Substitutions in a helical minibinder against a DUF2849 protein

The starting design is an 87-residue minibinder whose four helices lie across helical, strand and loop segments of its target, a DUF2849 domain-containing protein from Myxococcota. All structures and binding effects described here are computed, and none is measured.

Target sequence: MANWIVTANRLSDGAVVYLRGDRGWTGDLQQARSLGDAQAADDLLAWARGQEAVICDPYLSEVGVEGARLIPLTARERIRAEGPRPTLQRLGYLPEREAAPARAAVG

Starting design: GFSEEEKEFLREVSEYYRAYKVLKKVAKKFKRMTPKAFIRRVKRLGDKGTLKSLSEFLDFISMLGKMSKEDKSTLIKLIFEYEKESR

A model of the two together, with the target as the first chain:
Amino acid sequence: MANWIVTANRLSDGAVVYLRGDRGWTGDLQQARSLGDAQAADDLLAWARGQEAVICDPYLSEVGVEGARLIPLTARERIRAEGPRPTLQRLGYLPEREAAPARAAVG
Amino acid sequence: GFSEEEKEFLREVSEYYRAYKVLKKVAKKFKRMTPKAFIRRVKRLGDKGTLKSLSEFLDFISMLGKMSKEDKSTLIKLIFEYEKESR
């Protein structure tokens, strides 16, 4: 079952943001309003496109769902949601702590 | 060589870096503009390539703002290595 969220960039600081159910914007993907109905998703996006004073470049992004968690389905959306550091750490490029196993990637 | 996960990641961040380099030059021309004025100017240029580059620029600036100096250096070095191997 496809699930959709609205994402954009906030004009004040450039941050990646996601649209909540109360029509506020959050940096946390897990707080995003997800919609399974394509028409409802399109309507929400149309509303977001009118928020030109707050955000730019709103679009629908498909997400996976595992339990209560929303899952990015592409590398681009994963980087947008969590930034590059978790990936760099997992791949062993950042020093220390509970970094992922050495450069052998876990696919 | 790079693993598939590394390639997916580095391909995306290298596109961000490329957009950053282009728009950084544009931003220097408009250094008296506020960020909102700059973004409006770039949007008014009107093509999808320009808007994609703006999004990628904003993503990269946001990304760099969350990174230490050492983490930035590591990322930029990896992007350079990836681009060299991709030729």

The binder's first helix rests against the target's helical region, where binder Phe9 meets target Ile79, Pro84, Thr87 and Leu88. The third helix brings acidic side chains to target Arg76 and Arg80, the fourth reaches target Tyr93 and Leu94, and the second touches target Leu11. Every substitution is made in the binder, on the best design so far.

The first trial combines p.Glu6Asp, p.Glu8Phe, p.Glu56Asp and p.Leu78Ala. On the target, Glu6 touches Leu91 and hydrogen-bonds to Tyr93, Glu8 meets Ala75, Glu56 pairs with Arg76, and Leu78 rests against Tyr93. Predicted binding falls sharply, and the variant cannot be placed reliably. Shortening side chains may leave their partners out of reach.

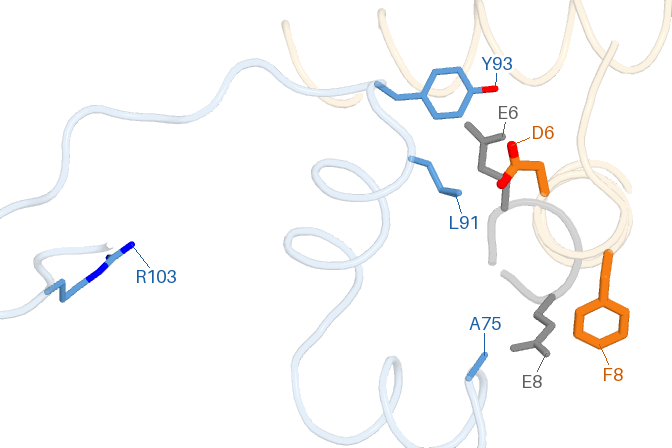
Binder p.Glu6Asp and p.Glu8Phe near target Ala75, Leu91 and Tyr93, with old side chains gray, new ones orange and target residues blue. Dashes in these pictures mark polar contacts in a single prediction; only those that persist from model to model count as bonds in the text.

The second trial makes p.Tyr16Phe and p.Leu78Phe. Tyr16 only grazes target Arg76, Ile79 and Arg80, while Leu78 meets target Tyr93. Applied to the best design so far, the pair is predicted to disfavor binding strongly. No dependable arrangement emerges, so the lost hydroxyl and the bulkier residue at 78 both remain possible causes.

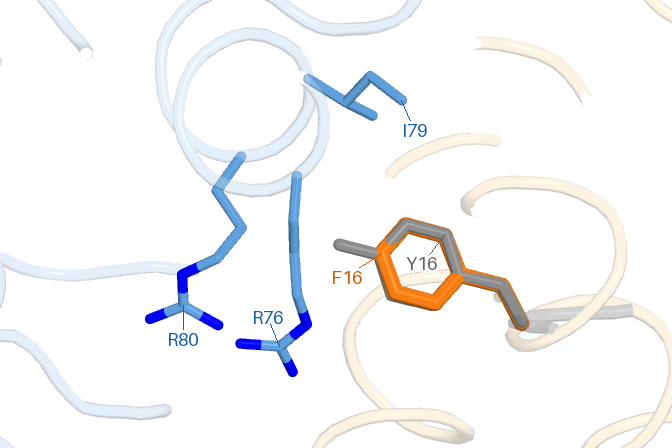
Binder p.Tyr16Phe beside target Arg76, Ile79 and Arg80.

The third trial, p.Leu75Ile with p.Leu78Ala, alters fourth-helix leucines that contact target Leu88 and Tyr93, respectively. Predicted binding afterwards is much weaker, and the binder's position is uncertain. Branching near the backbone and a smaller side chain could together spoil the hydrophobic fit.

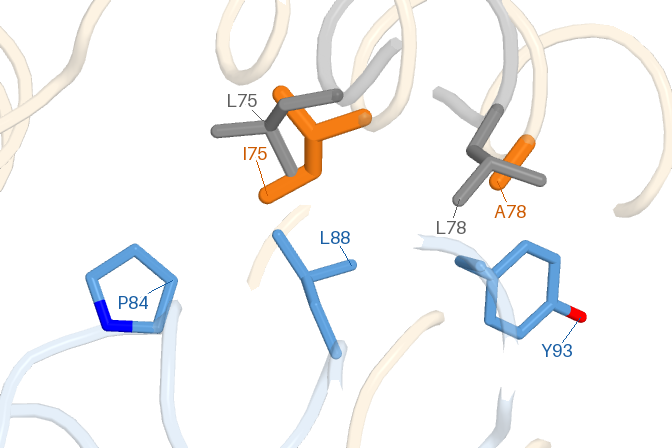
Binder p.Leu75Ile and p.Leu78Ala with target Pro84, Leu88 and Tyr93.

The fourth trial brings p.Phe2Leu, p.Glu5Phe, p.Glu6Asn and p.Asp59Asn. Phe2 brushes target Tyr93, Glu5 pairs with target Arg90, and Glu6 bonds to Tyr93. Asp59 hydrogen-bonds to target Asn9 and forms salt bridges with target Arg76 and Arg80. Predicted affinity is far down, with no trustworthy complex to inspect. Removing negative charge opposite arginines is a plausible cause.

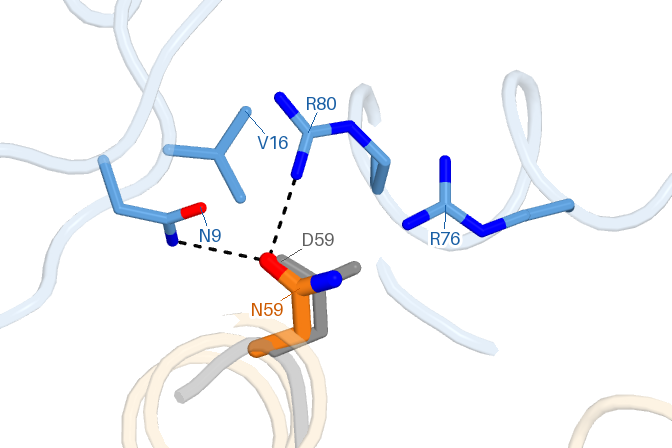
Binder p.Asp59Asn among target Asn9, Arg76 and Arg80.

In the fifth trial, p.Phe9Lys replaces the ring lying against target Ile79, Pro84, Thr87 and Leu88, and p.Ser55Thr replaces the serine hydrogen-bonded to target Asp57. When these are modelled, the complex is greatly destabilized and its geometry is unresolved. A charge in that largely nonpolar patch is probably costly, although the threonine may contribute.

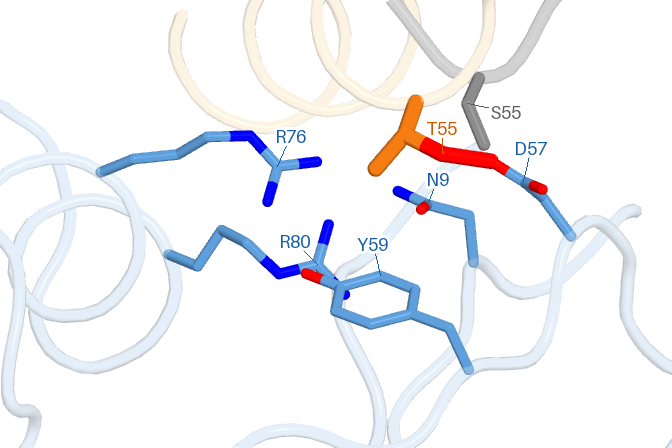
Binder p.Ser55Thr near target Asn9, Asp57 and Arg76.

The sixth trial pairs p.Gly65Ser, at a third-helix position without lasting target contact, with p.Thr74Val, where threonine touches target Leu94. The predicted effect on binding is essentially null, and neither is kept. Ser65 stays clear of the target, while Val74 meets both Tyr93 and Leu94, so an added contact need not bring a gain.

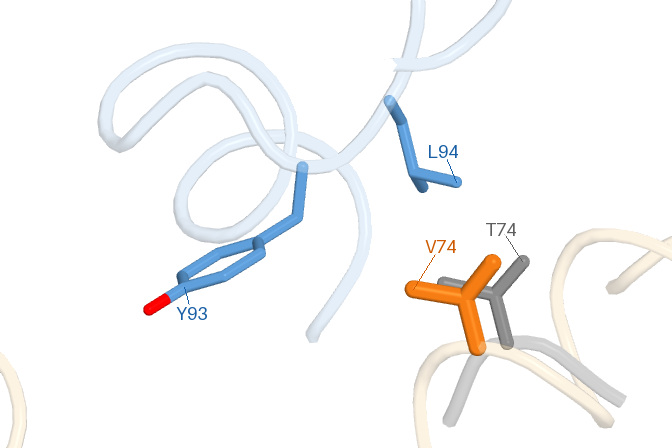
Binder p.Thr74Val beside target Tyr93 and Leu94.

The seventh trial makes p.Glu6Val, p.Glu8Met, p.Phe9Ile and p.Ser55Lys. The old residues engage target Tyr93, Ala75, the patch around Ile79, and Asp57, respectively. Predicted binding drops steeply, and no placement is convincing. Valine cannot keep the hydrogen bond to Tyr93, and isoleucine may cover the patch less well than a ring.

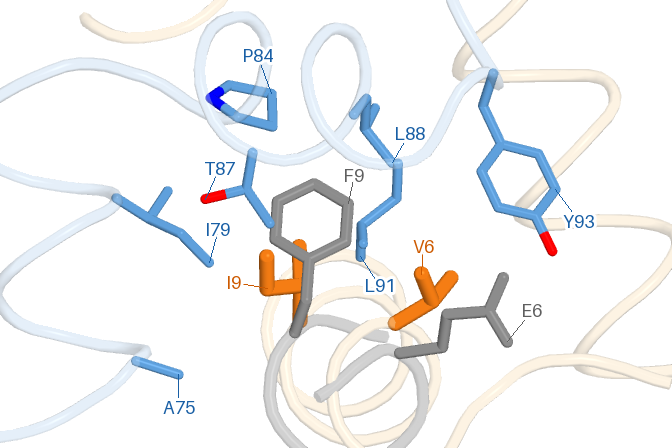
Binder p.Phe9Ile and p.Glu6Val against target Ile79, Pro84, Leu88, Leu91 and Tyr93.

The eighth trial combines p.Glu6Arg, p.Glu12Asp, p.Lys36Pro and p.Leu58Phe. On the target, Glu6 meets Leu91 and Tyr93, Glu12 lies against Ala75, Arg76 and Ile79, Lys36 skims Ala53, and Leu58 covers Asn9 and Gly14. The set strongly disfavors binding in the prediction, which settles on no clear complex. Charge reversal near an arginine-rich surface and proline within a helix are both suspects.

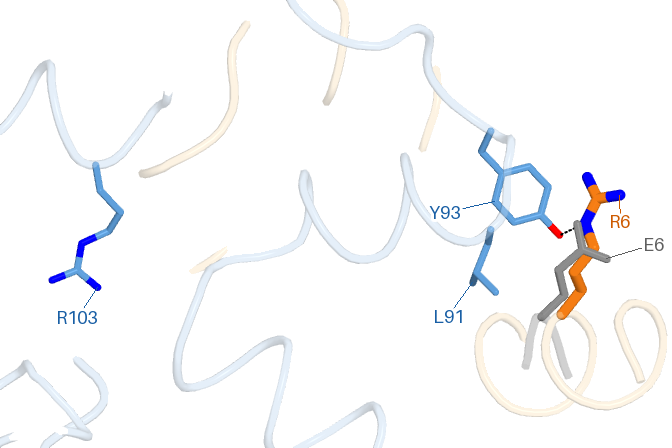
Binder p.Glu6Arg near target Leu91, Tyr93 and Arg103.

The ninth trial makes p.Ser55Tyr and p.Asp71Met. Ser55 bonds to target Asp57, and Asp71 pairs with target Arg85 while touching Leu94. Binding is predicted to be weaker. The new side chains touch the same partners, but the hydrogen bond and salt bridge vanish, as does binder Leu75's contact with target Leu88. Bulk apparently does not compensate for the polar pairings.

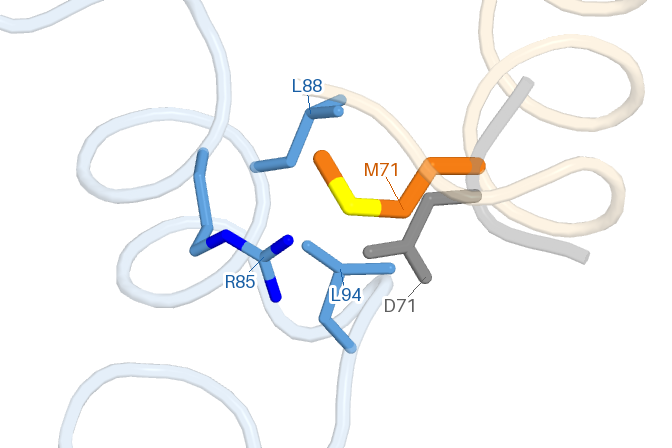
Binder p.Asp71Met with target Arg85, Leu88 and Leu94.

The tenth trial introduces p.Glu12Arg, p.Lys36Glu, p.Ser55Glu and p.Met63Lys, whose original residues lie by target Arg76, Ala53, Asp57 and Pro84, respectively. Expected affinity is far lower, and the binder finds no reliable seat. Repulsion is a likely factor, since binder Arg12 would face target Arg76 and binder Glu55 would face target Asp57.

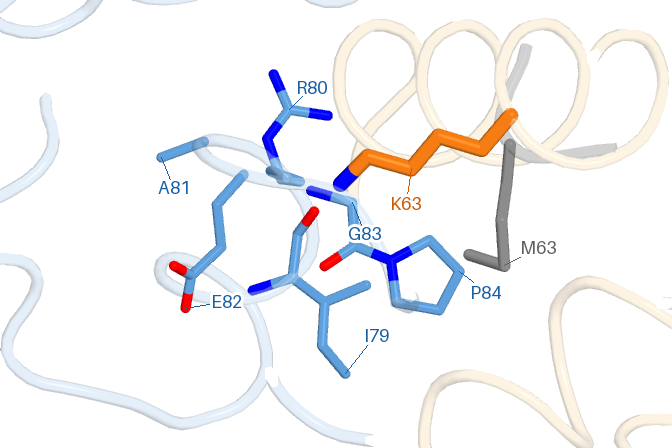
Binder p.Met63Lys, laid onto the earlier design's pose, near target Ile79, Arg80 and Pro84.

The eleventh trial combines p.Glu6Asp and p.Leu58Phe, at positions touching target Leu91 and Tyr93, and target Asn9 and Gly14, respectively. The modelled complex is destabilized. Asp6 keeps the hydrogen bond to Tyr93 but loses Leu91, while Phe58 additionally reaches target Cys56. Glutamate's length may matter, or the ring may fit poorly.

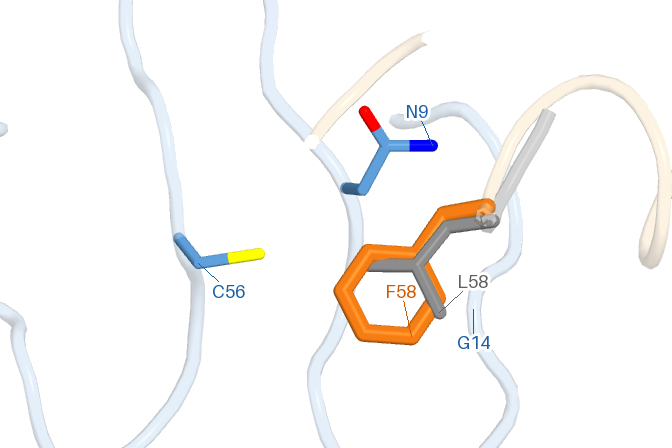
Binder p.Leu58Phe against target Asn9, Gly14 and Cys56.

The twelfth trial makes p.Leu58Asn, again opposite target Asn9 and Gly14, and p.Met63Val, where methionine touches target Pro84. The predicted effect on binding is unfavorable. Asn58 keeps its neighbors, Val63 shifts to target Ile79 and Gly83, and binder Glu12 loses Ile79. A polar side chain may serve less well at 58, but the pair does not isolate it.

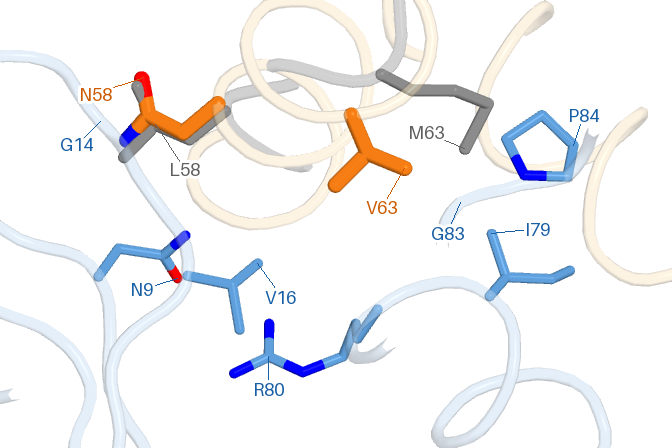
Binder p.Leu58Asn and p.Met63Val with target Asn9, Gly14, Ile79, Gly83 and Pro84.

The thirteenth trial, p.Glu56Pro with p.Asp71Glu, changes residues that form salt bridges with target Arg76 and Arg85, respectively. Predicted binding goes down. Glu71 preserves its bridge, but Pro56 scarcely reaches Arg76, and binder Ser55 loses its hydrogen bond to target Asp57. Proline probably both removes a useful charge and disturbs the third helix.

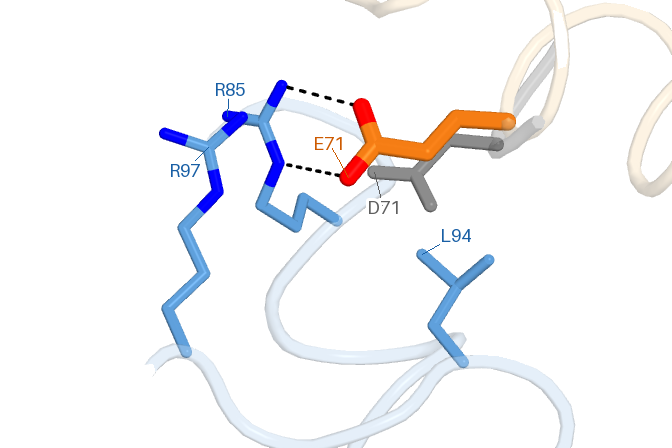
Binder p.Asp71Glu near target Arg85, Leu94 and Arg97.

The fourteenth trial combines p.Pro35Gln, p.Leu45Tyr, p.Gly49Glu and p.Thr74Val. Of the old residues, only Thr74 steadily touches the target, at Leu94. The set is predicted to favor binding, and all four are carried forward. Val74 keeps Leu94, Gln35 grazes target Asp13, and Tyr45 and Glu49 make no lasting contact. Binder Lys43 now meets target Cys56 and bonds to the backbone of target Ile55, while binder Glu12 loses target Ala75. Since p.Thr74Val brought no gain alongside p.Gly65Ser, replacing proline and glycine may help by steadying the helices, though the contacts cannot establish this.

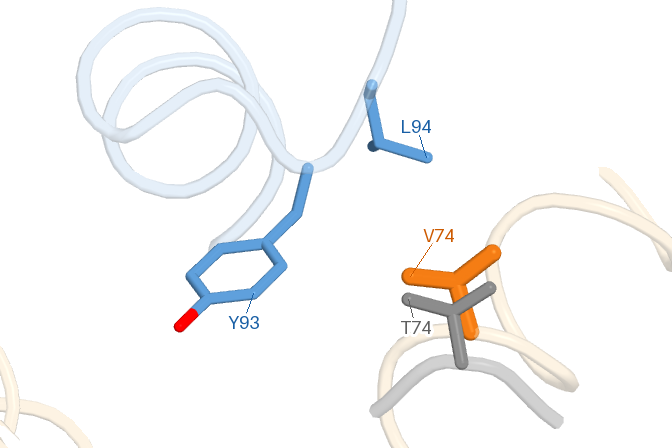
Binder p.Thr74Val alongside target Tyr93 and Leu94.

The fifteenth trial makes p.Arg40Leu and p.Met63Val. Arg40 lightly touches target Leu11 and Ala53, and Met63 now meets target Ile79 and Pro84. Predicted binding is stronger, and both are retained. Leu40 settles against Leu11, Val63 keeps methionine's partners, and binder Tyr16 gains Ile79, although Lys43 loses its hydrogen bond. Matching leucine to leucine is a plausible benefit. Valine at 63 has now appeared in both a loss and a gain, leaving its own effect unclear.

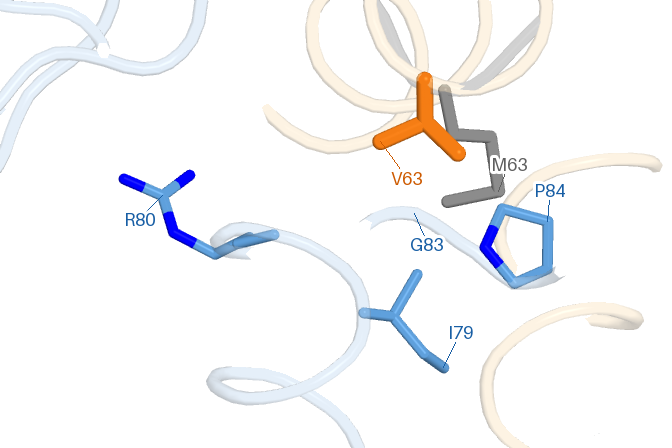
Binder p.Met63Val among target Ile79, Arg80, Gly83 and Pro84.

The sixteenth trial pairs p.Tyr16Met with p.Met67Leu. Tyr16 rests against target Arg76 and Ile79, and Met67, in a loop, against target Pro84. The modelled complex is stabilized, and both are kept. Met16 retains Arg76 and Leu67 retains Pro84. Binder Glu12 and Val13 gain Ile79, and binder Leu54 gains target Cys56. Meanwhile Val63 loses Ile79, Leu75 loses Pro84, and Gln35 loses a hydrogen bond to the backbone of target Asp13. The flexible methionine may let the first helix settle closer, but neither substitution is tested alone.

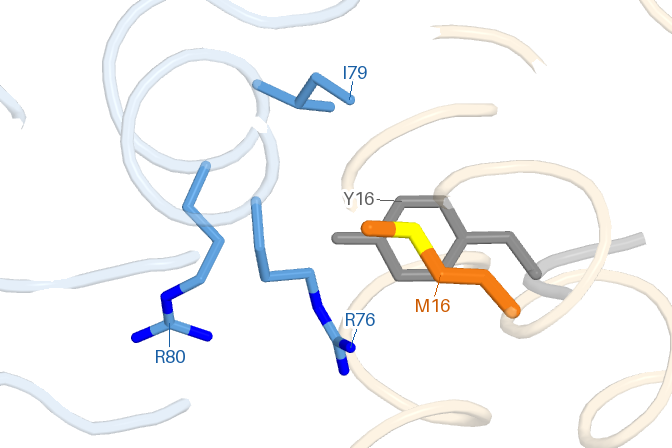
Binder p.Tyr16Met beside target Arg76, Ile79 and Arg80.

This design is the best overall, with a confidently modelled interface and far better predicted binding than the start. It carries p.Tyr16Met, p.Pro35Gln, p.Arg40Leu, p.Leu45Tyr, p.Gly49Glu, p.Met63Val, p.Met67Leu and p.Thr74Val.

Final design: GFSEEEKEFLREVSEMYRAYKVLKKVAKKFKRMTQKAFILRVKRYGDKETLKSLSEFLDFISVLGKLSKEDKSVLIKLIFEYEKESR

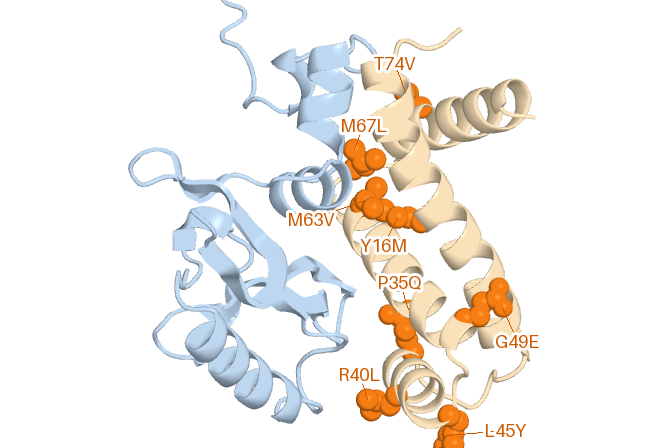
The final complex, with the target pale blue, the binder pale orange and side chains that differ from the start as orange spheres.

For this target, the predictions favor acidic binder residues opposite its arginines: Glu5 for Arg90, Glu12 and Glu56 for Arg76, Asp59 for Arg76 and Arg80, and Asp71 for Arg85. They also favor keeping binder Glu6 and Ser55 as hydrogen-bond partners for target Tyr93 and Asp57. The nonpolar interface rests on binder Phe9, Leu75 and Leu78, with aliphatic side chains at 63 and 67 against target Pro84, at 39 and 40 against target Leu11, and at 54 and 58 near target Cys56. Because substitutions always come in groups, these preferences are inferences. The predictions argue against like charges facing each other, charge in the patch under Phe9, shortening Glu6, resizing Leu78 and adding proline within helices, while the gains come from changes around the original polar pairings that leave them in place.